Shaping an antibody to a gamma-glutamylcyclotransferase family protein

How does an antibody grip a surface where charged and aromatic side chains lie side by side? Charged groups need polar partners when they leave water, while rings favor close packing. This site, on a gamma-glutamylcyclotransferase family protein from unclassified Planctomycetaceae, presents both. All structures and outcomes here come from a prediction model, and real binding may differ.

Target: MTDVESIFVYGSLRTGMPQHSLLAGARFLGETLTLAEFTLFDTGEWPAAITGGKTAITGEVYAVPKDRLVEIDRYERHPSFFRRTQVMLADRRSAWMWIYVAQIQPHWRSLDCGCWQMT

Starting antibody Fv: VH: DVQLVESGGGLVQPGGSRKLSCAASGFTFSDYDMHWVRQAPEMGLEWVAYIDNDGDVKYYGDTVKGRFTISRDNPKNTLFLQMTSLRSEDTAMYYCARIFDEYGGLADAFYYWGQGTSVTVSS VL: NIMLTQSPSSLAVSAGERVTMSCKSTQSLFYYMVGKNLLAWYQQKPGQSPKLLIYWASTRASGVPDRFTGSGSGTDFTLTINSVQPEDLAVYYCHQLLYFWTFGGGTKLEIK

Modelled complex:
Amino acid sequence: MTDVESIFVYGSLRTGMPQHSLLAGARFLGETLTLAEFTLFDTGEWPAAITGGKTAITGEVYAVPKDRLVEIDRYERHPSFFRRTQVMLADRRSAWMWIYVAQIQPHWRSLDCGCWQMT
Amino acid sequence: DVQLVESGGGLVQPGGSRKLSCAASGFTFSDYDMHWVRQAPEMGLEWVAYIDNDGDVKYYGDTVKGRFTISRDNPKNTLFLQMTSLRSEDTAMYYCARIFDEYGGLADAFYYWGQGTSVTVSS
Amino acid sequence: NIMLTQSPSSLAVSAGERVTMSCKSTQSLFYYMVGKNLLAWYQQKPGQSPKLLIYWASTRASGVPDRFTGSGSGTDFTLTINSVQPEDLAVYYCHQLLYFWTFGGGTKLEIK
């Protein structure tokens, strides 16, 4: 029996985004928000969510097998670039989220809306 | 200046065990992820295992998963590969390798290689 | 898993000739986070450890002669040696690092 884990994705893994194919076959569980405890940066090419702000981040929830978590961890360069972290969502679900933990760059723009779009 | 030196190879019987070591110098070992890569005689390169700088995250190639364990002793600047349930197809030169230090680990290739240590699995 | 297929498996050329060799991936190697194709080339001379030649598909590693050129994107990559020297006798491996770490089977270059 393979355990299924909930993940929250807010960037390139979302529906319609360049890396969504990494979630092929995963069950979509809806769109929701994090709690308002993050800062979201637009790096110019991808988003970086960090802890310690007042922004609720918009994203999508998927159910994935544990083996898929390992693939996503590798893609996100867990644990040193993004760190997979259990978070509480605004709808009271828990999910894994990849939080940025590397160096923040001075030119990154904060997204007060909590929403990232590709340019 | 960066030096990686493997040891612990030799002849071993099928089903046996062997622990390889890689002594690192010329850099701050605890800052870097490390890899093992092997090459069977007259064959290509095969990635074997990965360990992050803290030893918390480990990955293995499909052919060795469940039989090999990568570990590190950061105070002693030493990387290890514990091999068990050895098979004839594990006969190879085993290299330790380190990525570049300039790209934050995102996209780095294997710039530093040891000279290798030979493991022969034969009855 | 991403697989890499190198061709040809071997070739022999005279010194001074231009050589090309191919590496094809079962998936695109473009890594969105850095905007680069995560494909490297290594040279392994007889009896030696591998040496990094090219990373990010086309960037020469430090100290690598200008005659070595990497090119390609997505799934199709090429290593070119534009005037082969006797010391270039080696096996050349491609390597992807987008999802885990996979090597190609190698191309053996001999000098006539």
């Amino acid at each position: 029996m393979t355990d299924v884990e909930s993940i929250f994705v807010y960037g390139s893994l979302r529906t319609g985004m360049p890396q969504h194919s990494l979630l092929a076959g995963a069950r979509f569980l809806g769109e929701t928000l994090t709690l308002a405890e993050f800062t979201l940066f637009d790096t110019g090419e991808w988003p970086a969510a960090i802890t310690g702000g007042k922004t609720a981040i918009t994203g999508e929830v998927y159910a994935v097998p544990k083996d898929r978590l390992v693939e996503i961890d590798r893609y996100e360069r867990h644990p040193s670039f993004f760190r997979r972290t259990q978070v509480m969502l605004a709808d009271r679900r828990s999910a894994w989220m990849w939080i940025y933990v590397a160096q923040i760059q001075p030119h990154w723009r904060s997204l007060d809306c909590g929403c990232w779009q590709m340019t | 200046d960066v030096q990686l030196v493997e040891s612990g190879g030799g002849l071993v019987q099928p089903g046996g065990s062997r622990k390889l070591s890689c002594a690192a110098s010329g850099f701050t070992f605890s800052d870097y992820d490390m890899h093992w890569v092997r090459q069977a005689p007259e064959m290509g390169l095969e990635w074997v295992a990965y360990i992050d700088n803290d030893g918390d995250v480990k990955y293995y190639g499909d052919t060795v998963k469940g039989r090999f364990t990568i570990s590190r002793d950061n105070p002693k600047n030493t990387l290890f590969l514990q091999m068990t349930s050895l098979r004839s197809e594990d006969t190879a030169m085993y290299y330790c390798a380190r990525i570049f230090d300039e790209y934050g680990g995102l996209a780095d290739a294997f710039y530093y290689w040891g000279q290798g240590t030979s493991v022969t699995v034969s009855s | 898993n991403i697989m890499l297929t190198q061709s040809p498996s071997s070739l022999a050329v005279s010194a001074g000739e231009r050589v090309t060799m191919s590496c094809k991936s079962t998936q695109s190697l473009f890594y969105y986070m850095v905007g680069k194709n995560l494909l490297a080339w290594y040279q392994q001379k007889p009896g030696q450890s591998p040496k990094l030649l090219i990373y990010w598909a086309s960037t020469r590693a430090s100290g690598v002669p200008d005659r070595f050129t990497g090119s390609g994107s997505g799934t199709d990559f090429t290593l070119t040696i534009n005037s082969v020297q006797p010391e270039d006798l080696a096996v050349y491996y491609c390597h992807q690092l987008l999802y885990f770490w996979t090597f190609g089977g190698g191309t053996k270059l001999e000098i006539k």

Numbering runs sequentially along each chain. Antibody residues are marked VH or VL, and unmarked ones are the target's. Each step alters the working design, the best so far.

What comes of arginine in place of VH Gly105 and lysine in place of VL Tyr32? The glycine, in CDR-H3, grazes Arg77. The tyrosine, in CDR-L1, rests on Ser12, Pro18, Glu45 and Met118 and hydrogen-bonds to the Glu45 backbone. Predicted stability is about the same, so neither swap stays. The arginine reaches Ser80 while the lysine only brushes Pro18 and Glu45, so a gain may offset a loss.

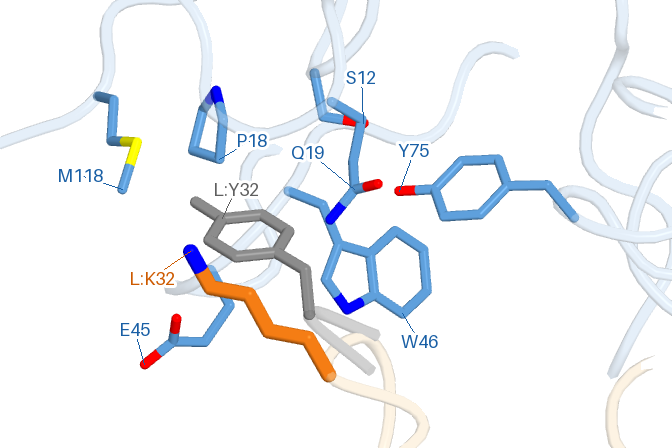
Lysine in place of VL Tyr32 near Pro18, Glu45 and Met118, with the old side chain gray, the new orange and target residues blue. Only one of the repeated predictions is pictured each time, with dashes for its possible hydrogen bonds; only those that persist from model to model count as bonds in the text.

How does phenylalanine do in place of VL Tyr31? This CDR-L1 tyrosine lies against Tyr75 and Arg77 and hydrogen-bonds to the Tyr75 backbone. The model sees little difference, and tyrosine stays. The new ring still meets Arg77 but loses Tyr75, suggesting that the hydroxyl is dispensable.

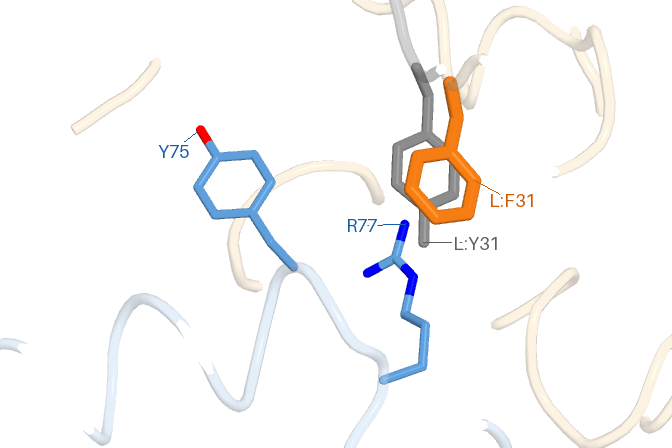
Phenylalanine in place of VL Tyr31, with Tyr75 and Arg77.

What about asparagine in place of VL Leu38, a CDR-L1 residue that skims Arg77? Binding is about as likely, by the model, and leucine remains. Asparagine is equally peripheral, which probably explains the indifference.

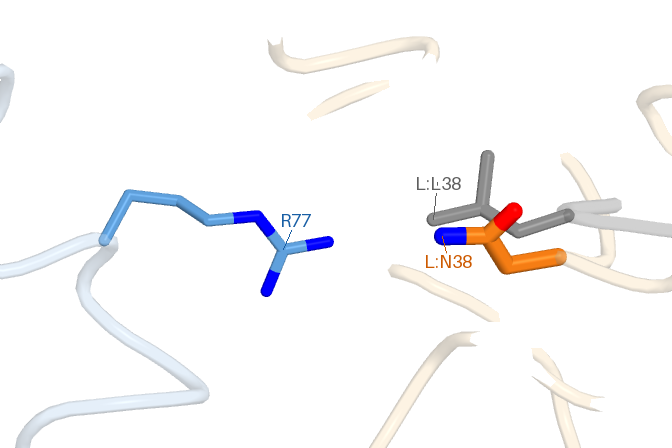
Asparagine in place of VL Leu38, with Arg77.

What follows from isoleucine in place of VL Tyr31 and glutamine in place of VL Trp101? The tyrosine touches Tyr75 and Arg77, and the CDR-L3 tryptophan leans on Arg74. The pair is predicted to destabilize the complex greatly and is dropped. No reliable arrangement emerges. Both swaps remove a ring from an arginine, and either could be responsible.

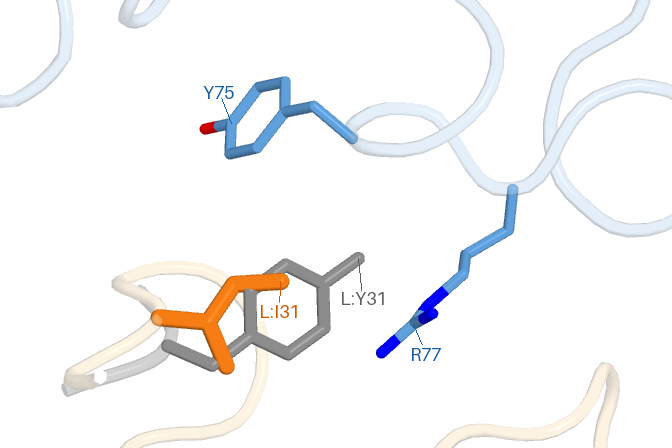
Isoleucine in place of VL Tyr31, with Tyr75 and Arg77.

And leucine in place of VL Tyr31, with arginine in place of VL Phe100? Here the tyrosine's contacts with Tyr75 and Arg77 are in play, along with the CDR-L3 phenylalanine's with Val70 and Arg74. This variant is far less likely to bind, by the model, and is discarded. Its placement is uncertain. Lost ring packing or repulsion from Arg74 could explain the result.

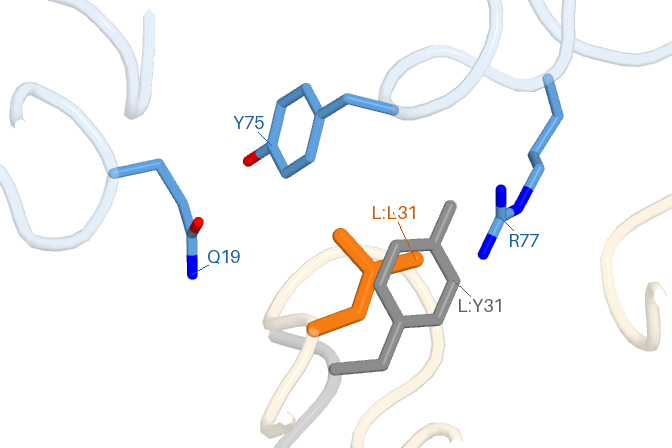
Leucine in place of VL Tyr31, with Gln19, Tyr75 and Arg77.

What does serine do in place of VH Asn53, which brushes Ser80 from CDR-H2? The prediction hardly moves, so asparagine stays. Serine makes no lasting contact, and there was apparently little to lose.

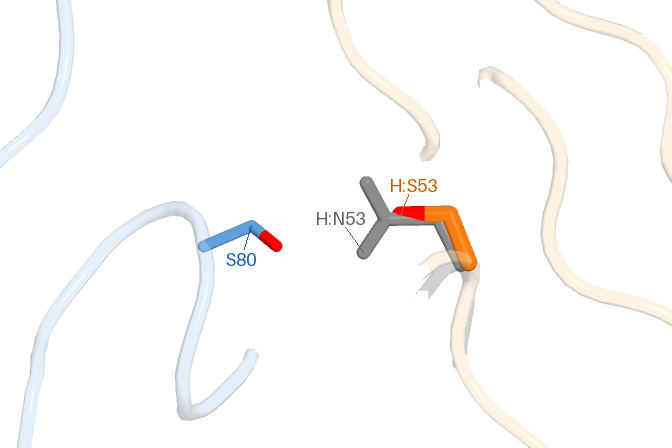
Serine in place of VH Asn53, with Ser80.

How does arginine fare in place of VH Tyr59, a CDR-H2 ring resting on Val70? The model predicts a sharply destabilized complex, and tyrosine is retained. The antibody finds no dependable position, perhaps because a flexible cation near Arg74 poorly replaces a large neutral ring.

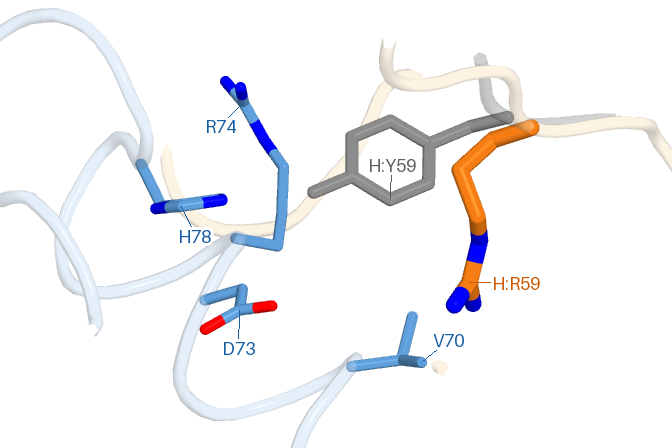
Arginine in place of VH Tyr59, overlaid on the earlier design's pose, with Val70, Asp73, Arg74 and His78.

What happens with glutamate in place of VH Leu106? This CDR-H3 leucine sits against Arg77 and Phe81, its backbone hydrogen-bonded to Arg77. The swap is predicted to stabilize the complex and joins the working design. Glutamate itself holds no steady contact. Instead, VH Asp33 gains a hydrogen bond to Ser80, and VH Tyr59 and VL Tyr99 shift onto Arg74. Negative charge may suit the nearby arginines, but no direct contact explains the gain.

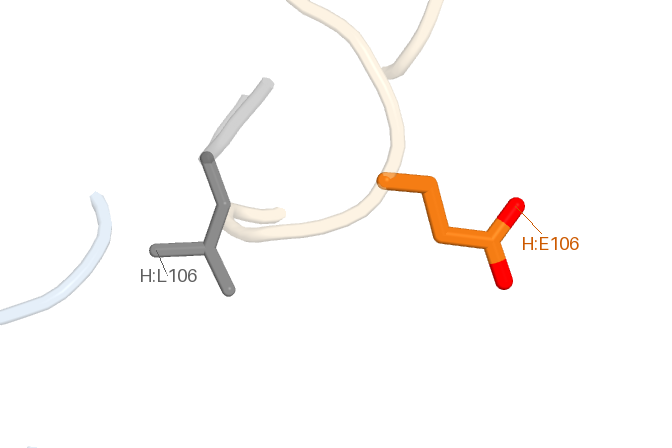
Glutamate in place of VH Leu106, with the old antibody overlaid on the new pose and no target residue near enough to draw.

What of serine in place of VL Leu97, whose backbone in CDR-L3 hydrogen-bonds to Arg77? Predicted stability holds level, and leucine stays. Serine makes the same bond, so the main chain seems to do the work.

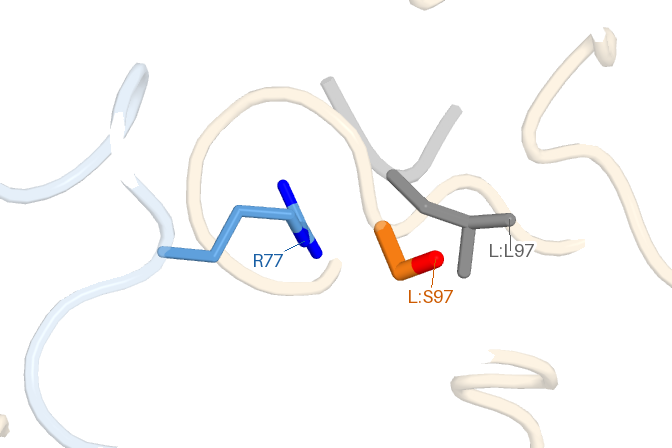
Serine in place of VL Leu97, with Arg77.

How do asparagine in place of VH Gly105 and tyrosine in place of VL Met33 play out? The glycine now has no regular partner. The CDR-L1 methionine nestles among Trp46, Tyr75, Phe81 and Phe82, with a backbone hydrogen bond to Trp46. Binding becomes more likely, by the model, and both swaps carry forward.

Asparagine meets Phe81 and hydrogen-bonds to Arg77 through its backbone. Tyrosine keeps the aromatic neighbors and adds a hydrogen bond to Glu76, plausibly suiting a pocket of rings with a polar edge. VH Glu106 now engages Arg77 and forms a salt bridge with Arg74, while VH Asp108 loses one with Arg77. Neither swap can be credited alone.

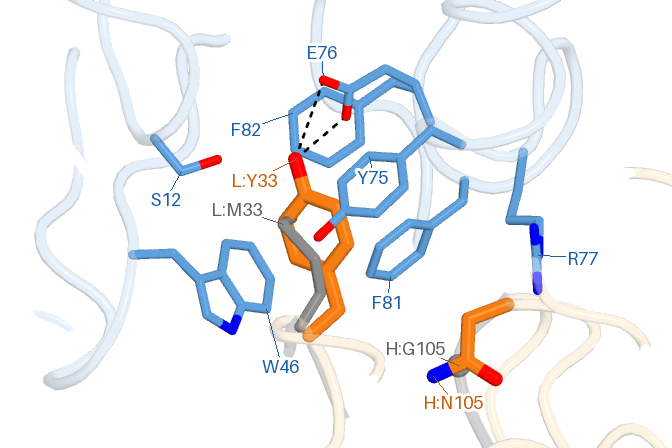
Tyrosine in place of VL Met33 and asparagine in place of VH Gly105, with Trp46, Glu76, Arg77, Phe81 and Phe82.

What does histidine bring in place of VH Tyr59, which now lies against Arg74? Predicted stability falls steeply, so tyrosine remains. The model cannot place the antibody with confidence. Together with the arginine result, this suggests a need for tyrosine's broad neutral ring or its hydroxyl.

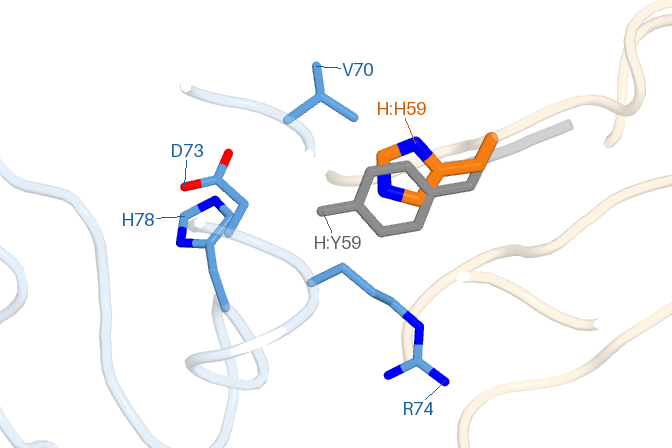
Histidine in place of VH Tyr59, with Val70, Arg74 and His78.

And threonine in place of VH Asn53, at the fringe of Ser80? The modelled complex is about as stable, and asparagine stays. Like serine, threonine finds no steady partner, so this position seems to contribute little.

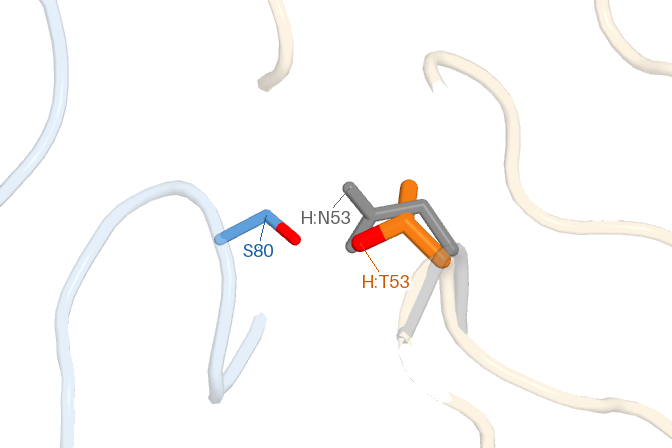
Threonine in place of VH Asn53, with Ser80.

What results from lysine in place of VH Gly104, which grazes Ser80 and Phe81 from CDR-H3? The model predicts a more stable complex, and lysine enters the working design. It settles against Ser80, and VL Tyr33 gains a backbone hydrogen bond to Trp46. No salt bridge appears, so added packing may matter more than charge.

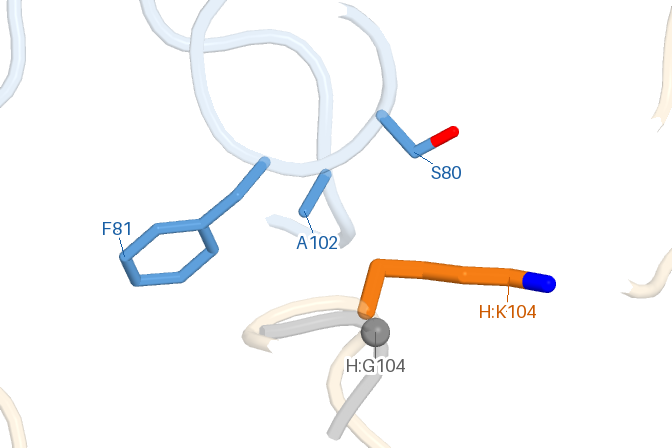
Lysine in place of VH Gly104, with Ser80, Phe81 and Ala102.

How does isoleucine serve in place of VL Tyr33? The tyrosine occupies the pocket of Trp46, Tyr75, Phe81 and Phe82 and hydrogen-bonds to Glu76 and Trp46. The swap is predicted to destabilize the complex severely and is set aside. No trustworthy structure results. Since methionine is tolerated earlier, the short, branched isoleucine probably lacks the reach or shape for this pocket.

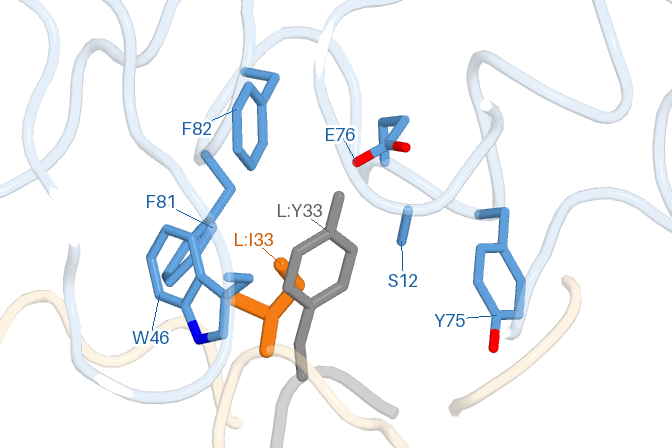
Isoleucine in place of VL Tyr33, with Trp46, Tyr75, Glu76, Phe81 and Phe82.

What about aspartate in place of both VL Tyr31, which touches Tyr75 and Arg77, and VL Trp101, which touches Arg74? By the model, binding is much less likely, and both rings stay. The aspartates form salt bridges with Arg77 and Arg74 respectively, but VH Glu106 loses its own, and VH Lys104 lets go of Ser80. The new ion pairs apparently cannot repay the lost packing and displaced contacts.

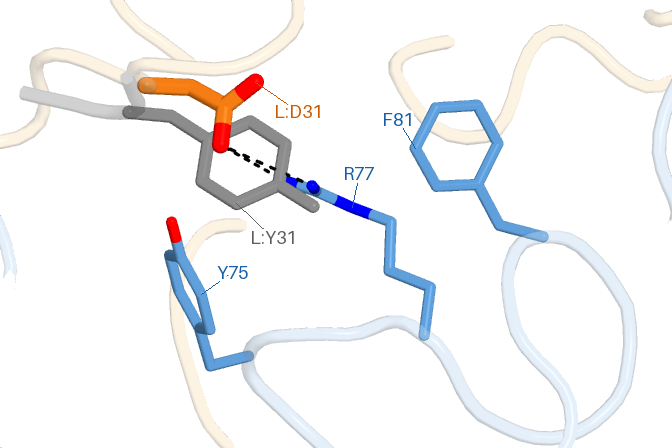
Aspartate in place of VL Tyr31, with Tyr75, Arg77 and Phe81.

The best design carries VH Lys104, Asn105 and Glu106 with VL Tyr33. It is far more likely to bind than the start, by the model, and its interface is confidently predicted.

Its sequence: VH: DVQLVESGGGLVQPGGSRKLSCAASGFTFSDYDMHWVRQAPEMGLEWVAYIDNDGDVKYYGDTVKGRFTISRDNPKNTLFLQMTSLRSEDTAMYYCARIFDEYKNEADAFYYWGQGTSVTVSS VL: NIMLTQSPSSLAVSAGERVTMSCKSTQSLFYYYVGKNLLAWYQQKPGQSPKLLIYWASTRASGVPDRFTGSGSGTDFTLTINSVQPEDLAVYYCHQLLYFWTFGGGTKLEIK

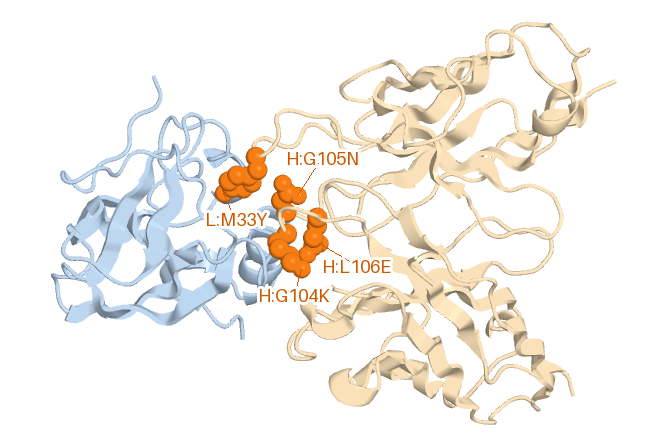
The whole final complex, with the target pale blue, the antibody pale orange and changed side chains as orange spheres.

So what does this target want? The predictions favor surrounding Arg74 with the rings of VH Tyr59 and VL Tyr99, Phe100 and Trp101, plus an acid at VH 106. Arg77 takes a ring at VL 31 and backbone hydrogen bonds from both CDR3 loops. The pocket by Trp46 and Glu76 suits tyrosine at VL 33, alongside asparagine at VH 105 against Phe81, and Ser80 suits lysine at VH 104. VH 53, VL 38 and VL 97 tolerate the small polar residues tried.

The predictions argue against arginine or histidine at VH 59, isoleucine at VL 33, and giving up the ring at VL 31 together with that at VL 100 or 101, even in exchange for salt bridges.